Q: How does an antibody grip a helix-and-loop surface crowded with lysines and arginines, yet broken by glutamates and leucines? That is the problem posed by this bacterial XRE family transcriptional regulator.

Target: MRKWLKNMRLNKKMTQKELAELAGISRSTYAMIENGQRNPSVEVAKRIANVLSFDWTYFFEDKCHISCIATA

Starting Fv: VH: EVKLEESGGGLVQPGGSMKLSCVASGFDFSEYFMNWVRQSPEKGLEWVAEIYNKEDDFGTHYAESVKGRFTISRDDSKSSVYLQMNNLRPEDTGIYYCTRTEYRLLAYWGQGTLVTVSA VL: DIVLTQSPASLAVSLGQRATISCRASESVTEMNHNYLNWFQQKPGQPPKLLIYSASNLASGVPARFSGSGSGTDFSLNIHPMEEDDIAMYFCQQDLEIKTTFGGGTKLEIK

The predicted pose of the binder on its target:
Amino acid sequence: MRKWLKNMRLNKKMTQKELAELAGISRSTYAMIENGQRNPSVEVAKRIANVLSFDWTYFFEDKCHISCIATA
Amino acid sequence: EVKLEESGGGLVQPGGSMKLSCVASGFDFSEYFMNWVRQSPEKGLEWVAEIYNKEDDFGTHYAESVKGRFTISRDDSKSSVYLQMNNLRPEDTGIYYCTRTEYRLLAYWGQGTLVTVSA
Amino acid sequence: DIVLTQSPASLAVSLGQRATISCRASESVTEMNHNYLNWFQQKPGQPPKLLIYSASNLASGVPARFSGSGSGTDFSLNIHPMEEDDIAMYFCQQDLEIKTTFGGGTKLEIK
Repeated sequence: MRKWLKNMRLNKKMTQKELAELAGISRSTYAMIENGQRNPSVEVAKRIANVLSFDWTYFFEDKCHISCIATA
Repeated sequence: EVKLEESGGGLVQPGGSMKLSCVASGFDFSEYFMNWVRQSPEKGLEWVAEIYNKEDDFGTHYAESVKGRFTISRDDSKSSVYLQMNNLRPEDTGIYYCTRTEYRLLAYWGQGTLVTVSA
Repeated sequence: DIVLTQSPASLAVSLGQRATISCRASESVTEMNHNYLNWFQQKPGQPPKLLIYSASNLASGVPARFSGSGSGTDFSLNIHPMEEDDIAMYFCQQDLEIKTTFGGGTKLEIK
């Protein structure tokens, strides 16, 4: 589950359909990416991140980085 | 053609209640987030409330000035969004617009319905 | 809340001349090179109409005599040449935050 992605989309007041259209992908593909069932390609990640104004590398962030910081 | 038609405004005493309606046509209403925005001479344009579509569980947000007193709701089968306003105050006086976003932008507005809260 | 301050509050411009309206934000509305500042036109008895989005992009059907510029905290709307149809109120709006806010408006008239 990519709750961080859902929150960014909702903070920009966009539906899944609208974001998918701007990213050049189907709504079902976007939904799978947001739910964590599918990783985006680098190109799709960059398009989504550009639309929502964040660093596309967040899609590929190391799990340990966030967990290690939280428990330290 | 996108059309939004508000209704239900009028005169109400402070502390009273009123329910606004907005009927949409010309687009697939169930796919979009909907908002209420109000306008008064004293405070200008103010965003009031937002309701998400079904995919986002009909989630809602409210301006702090109306939180706890106003409730936004929708009925997708009637292509309608509503604003239930309780415990109304003189500062709630204004023209209330329903709006539909387009890729985050407040691109579509109704003609508005006037709400006057006066003793 | 991000406060938007428009200036001037009222402006009179001769037909064919340039009108310039300013909007200043209390904090930056630019994020990763995106400007979250929009402009609306409102004629008497009508709802606001989206005119410019993301600081400089014309909304559909808006004449090319309208243009927008700026970034960060300082933004401008330009109308050149001024026409009678442009008599209206103009509002800036920030949509960086969920709690969107509007400027106080600028009344534009023919001199």

A: It has to balance charge pairing against nonpolar packing. Every structure and binding effect here is computed, not measured. Numbering is sequential along each chain; HC and LC mark the antibody's heavy and light chains, and unprefixed residues are the target's.

Q: Round one combines HC F33R, Y52G and E55R with LC E31W. HC Phe33 covers Leu10 and Lys13 through Thr15, HC Tyr52 meets Leu10, and the glutamates pair with Arg27 and Lys12 respectively. What affinity change is expected?

A: A large decrease, with no reliable pose. Stripping aromatic packing and adding positive charge against a basic surface probably both hurt. The start remains the baseline.

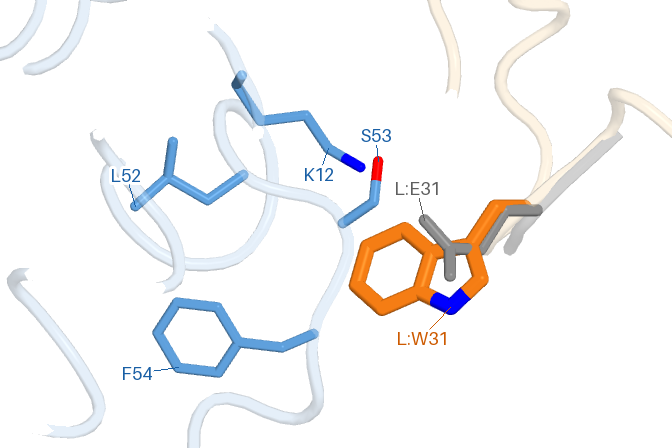
LC E31W overlaid on the starting pose near Lys12, Ser53 and Phe54, with the old side chain gray, the new orange and the target blue. The close-ups each come from a single predicted structure, whose polar contacts are dashed; only those that persist from model to model count as bonds in the text.

Q: LC Glu31 salt-bridges Lys12 and rests against Ser53. Is LC E31Q tighter, looser or the same?

A: Tighter, by prediction, and it becomes the baseline. Glutamine hydrogen-bonds to Lys12, and HC Arg104 gains contact with Lys13. A neutral polar partner apparently suffices for Lys12.

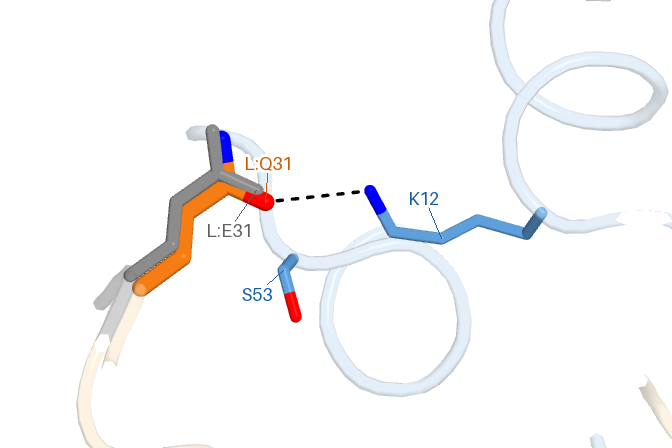
LC E31Q beside Lys12 and Ser53.

Q: Would HC Y32V, Y52S and Y103G with LC Y36L improve the baseline? HC Tyr32 is peripheral, HC Tyr52 meets Leu10, HC Tyr103 engages Glu18, Glu21 and Leu22, and LC Tyr36 contacts Lys12 and Ser53.

A: No, a major predicted setback. The replacements at most graze the target, and new contacts elsewhere seemingly cannot compensate.

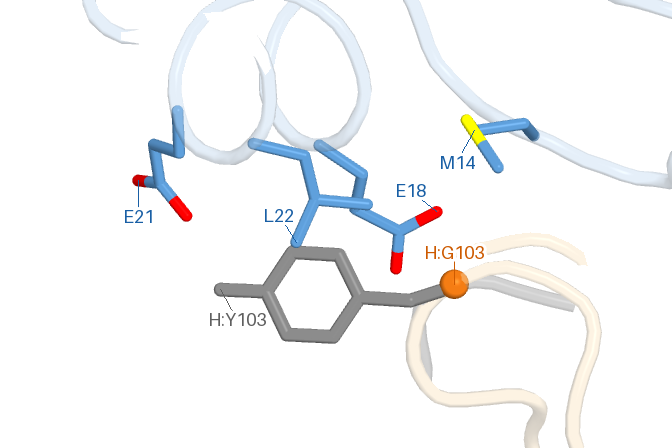
HC Y103G beside Glu18, Glu21 and Leu22.

Q: LC Met32 lies against Ser53 and Phe54. Is LC M32S worth pursuing?

A: No, modelled binding is worse. Serine reaches only Ser53, so losing nonpolar contact with Phe54 is the likely cost.

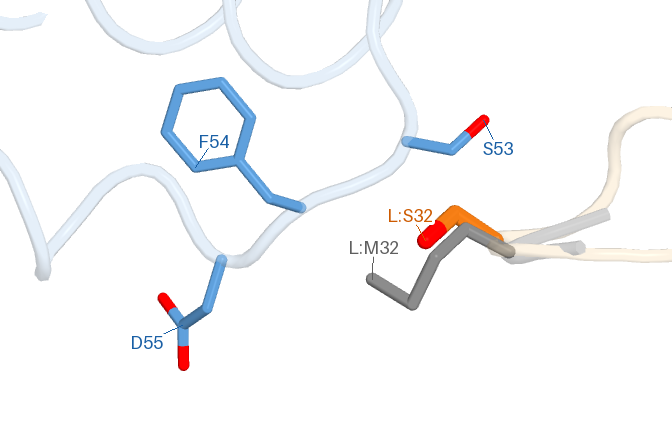
LC M32S beside Ser53 and Phe54.

Q: Take HC D56G and Y103E with LC H34W and L96I. HC Asp56 pairs with Arg9, HC Tyr103 hydrogen-bonds to Glu21, LC His34 to Asn50 and Ser53, and LC Leu96 grazes Lys12. Worth keeping?

A: No, predicted binding declines sharply, and the pose is uncertain. Placing glutamate near Glu18 and Glu21 could cause repulsion, though no swap is isolated.

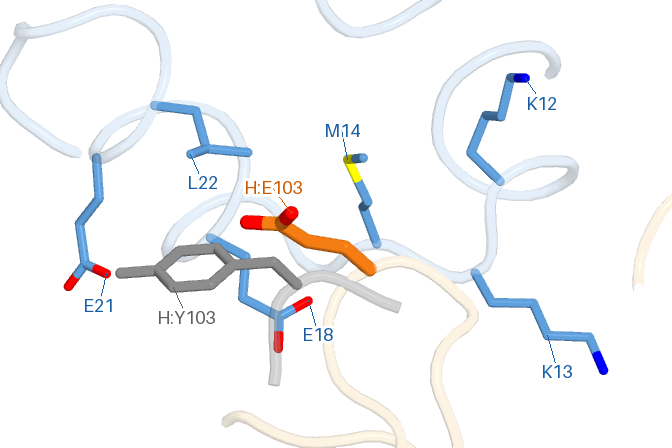
HC Y103E beside Glu18, Glu21 and Leu22.

Q: LC His34 also leans on Asn50. What affinity change is expected from LC H34N?

A: None to speak of, so the baseline stays. Asparagine keeps hydrogen bonds to Ser53 and the Asn50 backbone, which seems sufficient.

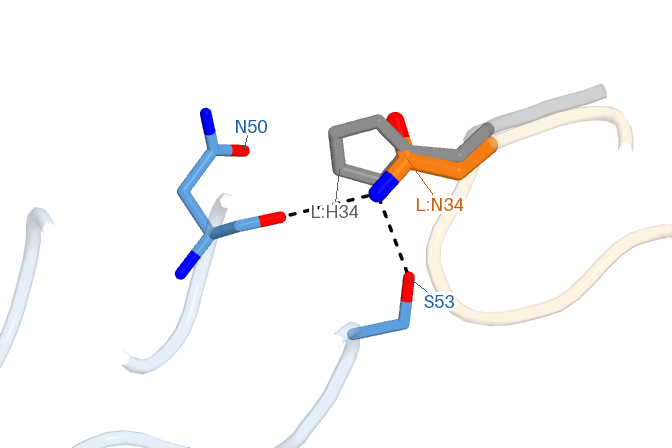
LC H34N beside Asn50 and Ser53.

Q: Next come HC Y32F and Y103H with LC Q31R and Y36F. The first position is peripheral; the others hydrogen-bond to Glu21, Lys12 and Ser53 respectively. Your verdict?

A: Far looser, as modelled. Those three hydrogen bonds vanish, although much ring packing survives. Their loss may contribute, as may arginine's charge near Lys12.

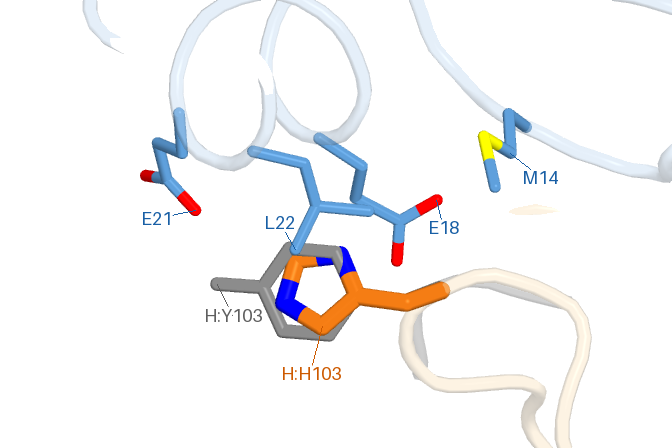
HC Y103H beside Glu18, Glu21 and Leu22.

Q: HC Tyr32 brushes Thr15, Lys17 and Glu18. Would HC Y32H be an improvement?

A: No, it is predicted to be a lateral move. Histidine merely skims Glu18, suggesting neither ring contributes much.

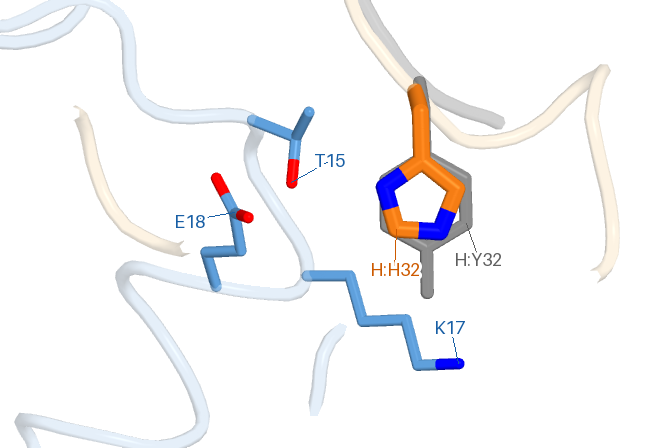
HC Y32H beside Thr15, Lys17 and Glu18.

Q: HC Glu50 salt-bridges Lys13. Is HC E50Y worth pursuing?

A: Not for binding, which is computed to be about unchanged. Tyrosine and LC Ile98 now press against Lys13, perhaps offsetting the lost charge pair.

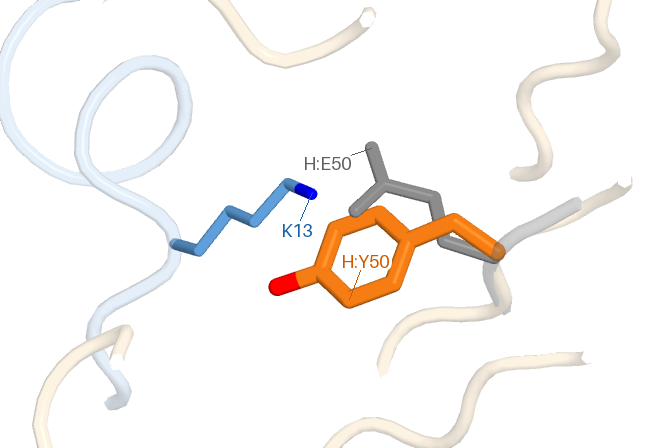
HC E50Y beside Lys13.

Q: HC Tyr103 sits on Glu18 and Leu22 while bonding to Glu21, and HC Arg104 lies along Lys12, Lys13 and Met14. Would HC Y103F with R104G be worth keeping?

A: Yes, predicted binding improves, making this the baseline. Phenylalanine packs against all three of tyrosine's partners, glycine makes only glancing contact, and HC Thr101 reaches Lys13. Removing a positive charge beside two lysines plausibly helps, but neither swap is tested alone.

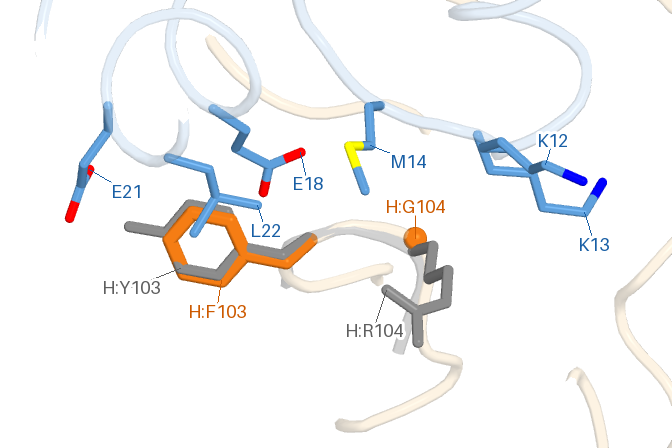
HC Y103F and R104G beside Lys12, Lys13, Glu18, Glu21 and Leu22.

Q: With that ring in place and LC His34 bonding to Asn50 and Ser53, how should HC F103V plus LC H34N change affinity?

A: A decrease is expected. Valine keeps Glu18 and Leu22 but misses Glu21, while asparagine bonds to both of histidine's partners. Since LC H34N is neutral on the earlier baseline, losing the ring is the likelier cause.

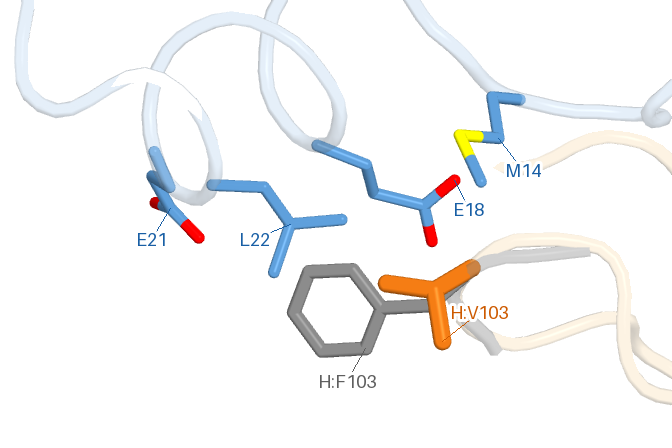
HC F103V beside Glu18, Glu21 and Leu22.

Q: HC Tyr52 rests on Leu10. Is HC Y52W tighter, looser or the same?

A: About the same, by prediction. Tryptophan also covers Leu10, and its larger ring finds no additional partner.

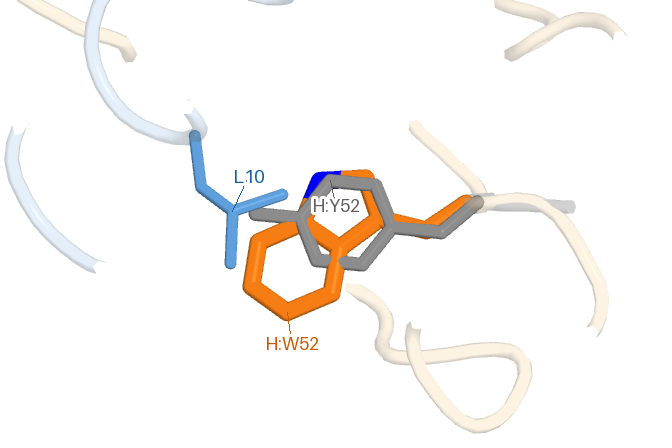
HC Y52W beside Leu10.

Q: Would HC Y52M, at that same Leu10 contact, beat the baseline?

A: No, modelled binding holds level. Methionine meets Leu10 too, so this contact apparently needs no aromatic ring.

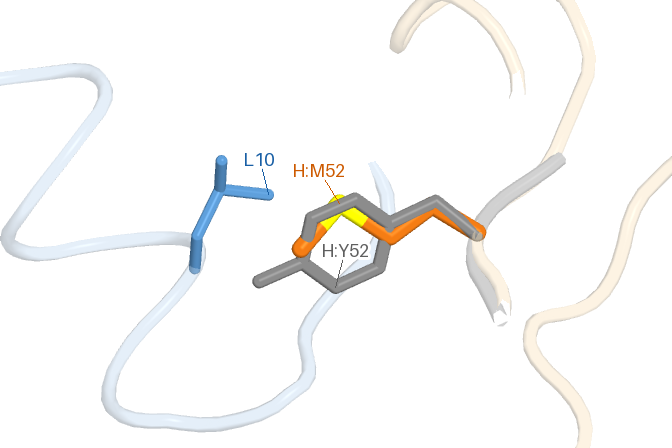
HC Y52M beside Leu10.

Q: Consider HC Y52H, N53I and T101I with LC M32S. In order, the old residues touch Leu10, Thr15 faintly, Lys13, and Ser53 with Phe54. Worth pursuing?

A: Yes, it is predicted to bind better and becomes the baseline. Histidine retains Leu10, HC Ile53 settles against Thr15, and HC Ile101 against Lys13. HC Glu55 and HC Gly104 gain hydrogen bonds to the target backbone. Serine again loses Phe54, so the HC swaps together probably outweigh that cost.

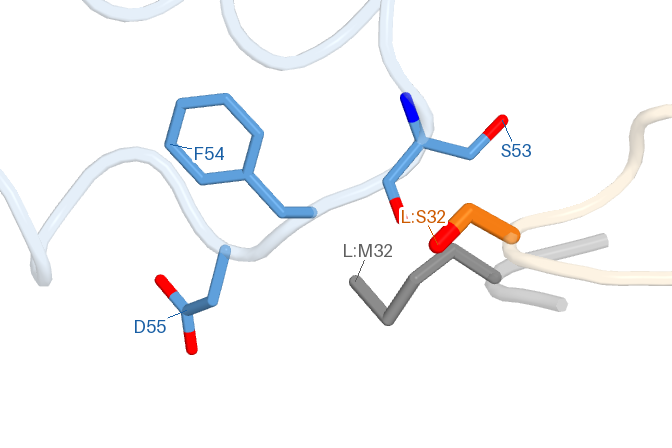
LC M32S beside Ser53 and Phe54.

Q: What about HC E31D, D57S and F103Y with LC I98R? The two acids pair with Lys17 and Lys6, the ring spans Glu18, Glu21 and Leu22, and LC Ile98 bonds to Lys13 through its backbone. Worth keeping?

A: Not especially; predicted binding barely changes. Both salt bridges disappear, while tyrosine hydrogen-bonds to Glu21 and arginine to Asn11. Gains and losses may cancel.

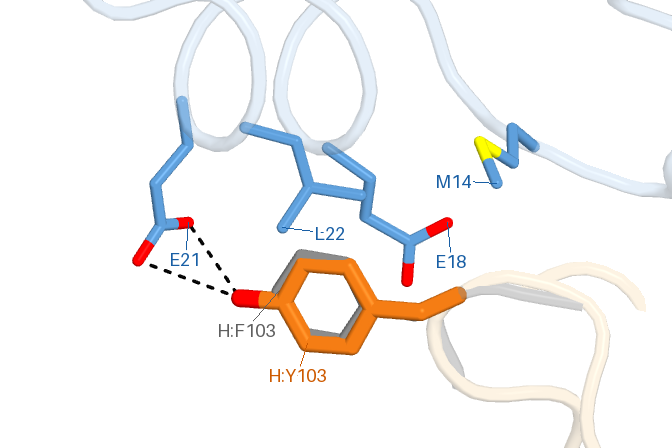
HC F103Y beside Glu18, Glu21 and Leu22.

Q: Which design comes out best?

A: The round fourteen baseline, predicted to bind far better than the start. It carries HC Y52H, N53I, T101I, Y103F and R104G, with LC E31Q and M32S.

Final Fv: VH: EVKLEESGGGLVQPGGSMKLSCVASGFDFSEYFMNWVRQSPEKGLEWVAEIHIKEDDFGTHYAESVKGRFTISRDDSKSSVYLQMNNLRPEDTGIYYCTRIEFGLLAYWGQGTLVTVSA VL: DIVLTQSPASLAVSLGQRATISCRASESVTQSNHNYLNWFQQKPGQPPKLLIYSASNLASGVPARFSGSGSGTDFSLNIHPMEEDDIAMYFCQQDLEIKTTFGGGTKLEIK

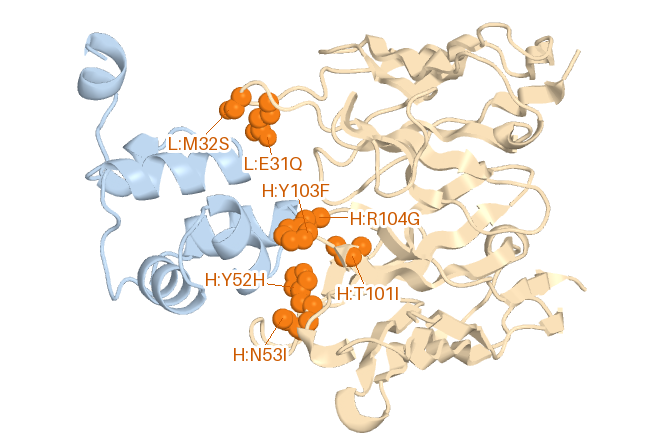
The final complex, with the target pale blue, the binder pale orange and changed side chains as orange spheres.

Q: So what does this target want from a binder?

A: The predictions favor packing around the Lys13 loop, flanked by acids. HC Phe33, Ile53 and Ile101 supply the packing, while HC Glu31, Glu55, Asp56 and Asp57 pair with surrounding lysines and arginines, though none of these is tested singly.

They also favor phenylalanine or tyrosine at HC 103, tentatively glycine at HC 104, and neutral hydrogen-bonding side chains at LC 31, 34 and 36, facing Lys12, Asn50 and Ser53. HC 52 accepts varied side chains that reach Leu10.

They argue against shrinking the contact rings or putting an acid near Glu18 and Glu21, and they suggest caution with arginine near the target's basic residues, although those lessons rest on combined swaps. Shortening LC Met32 is unfavorable on its own, even though the best design carries that swap.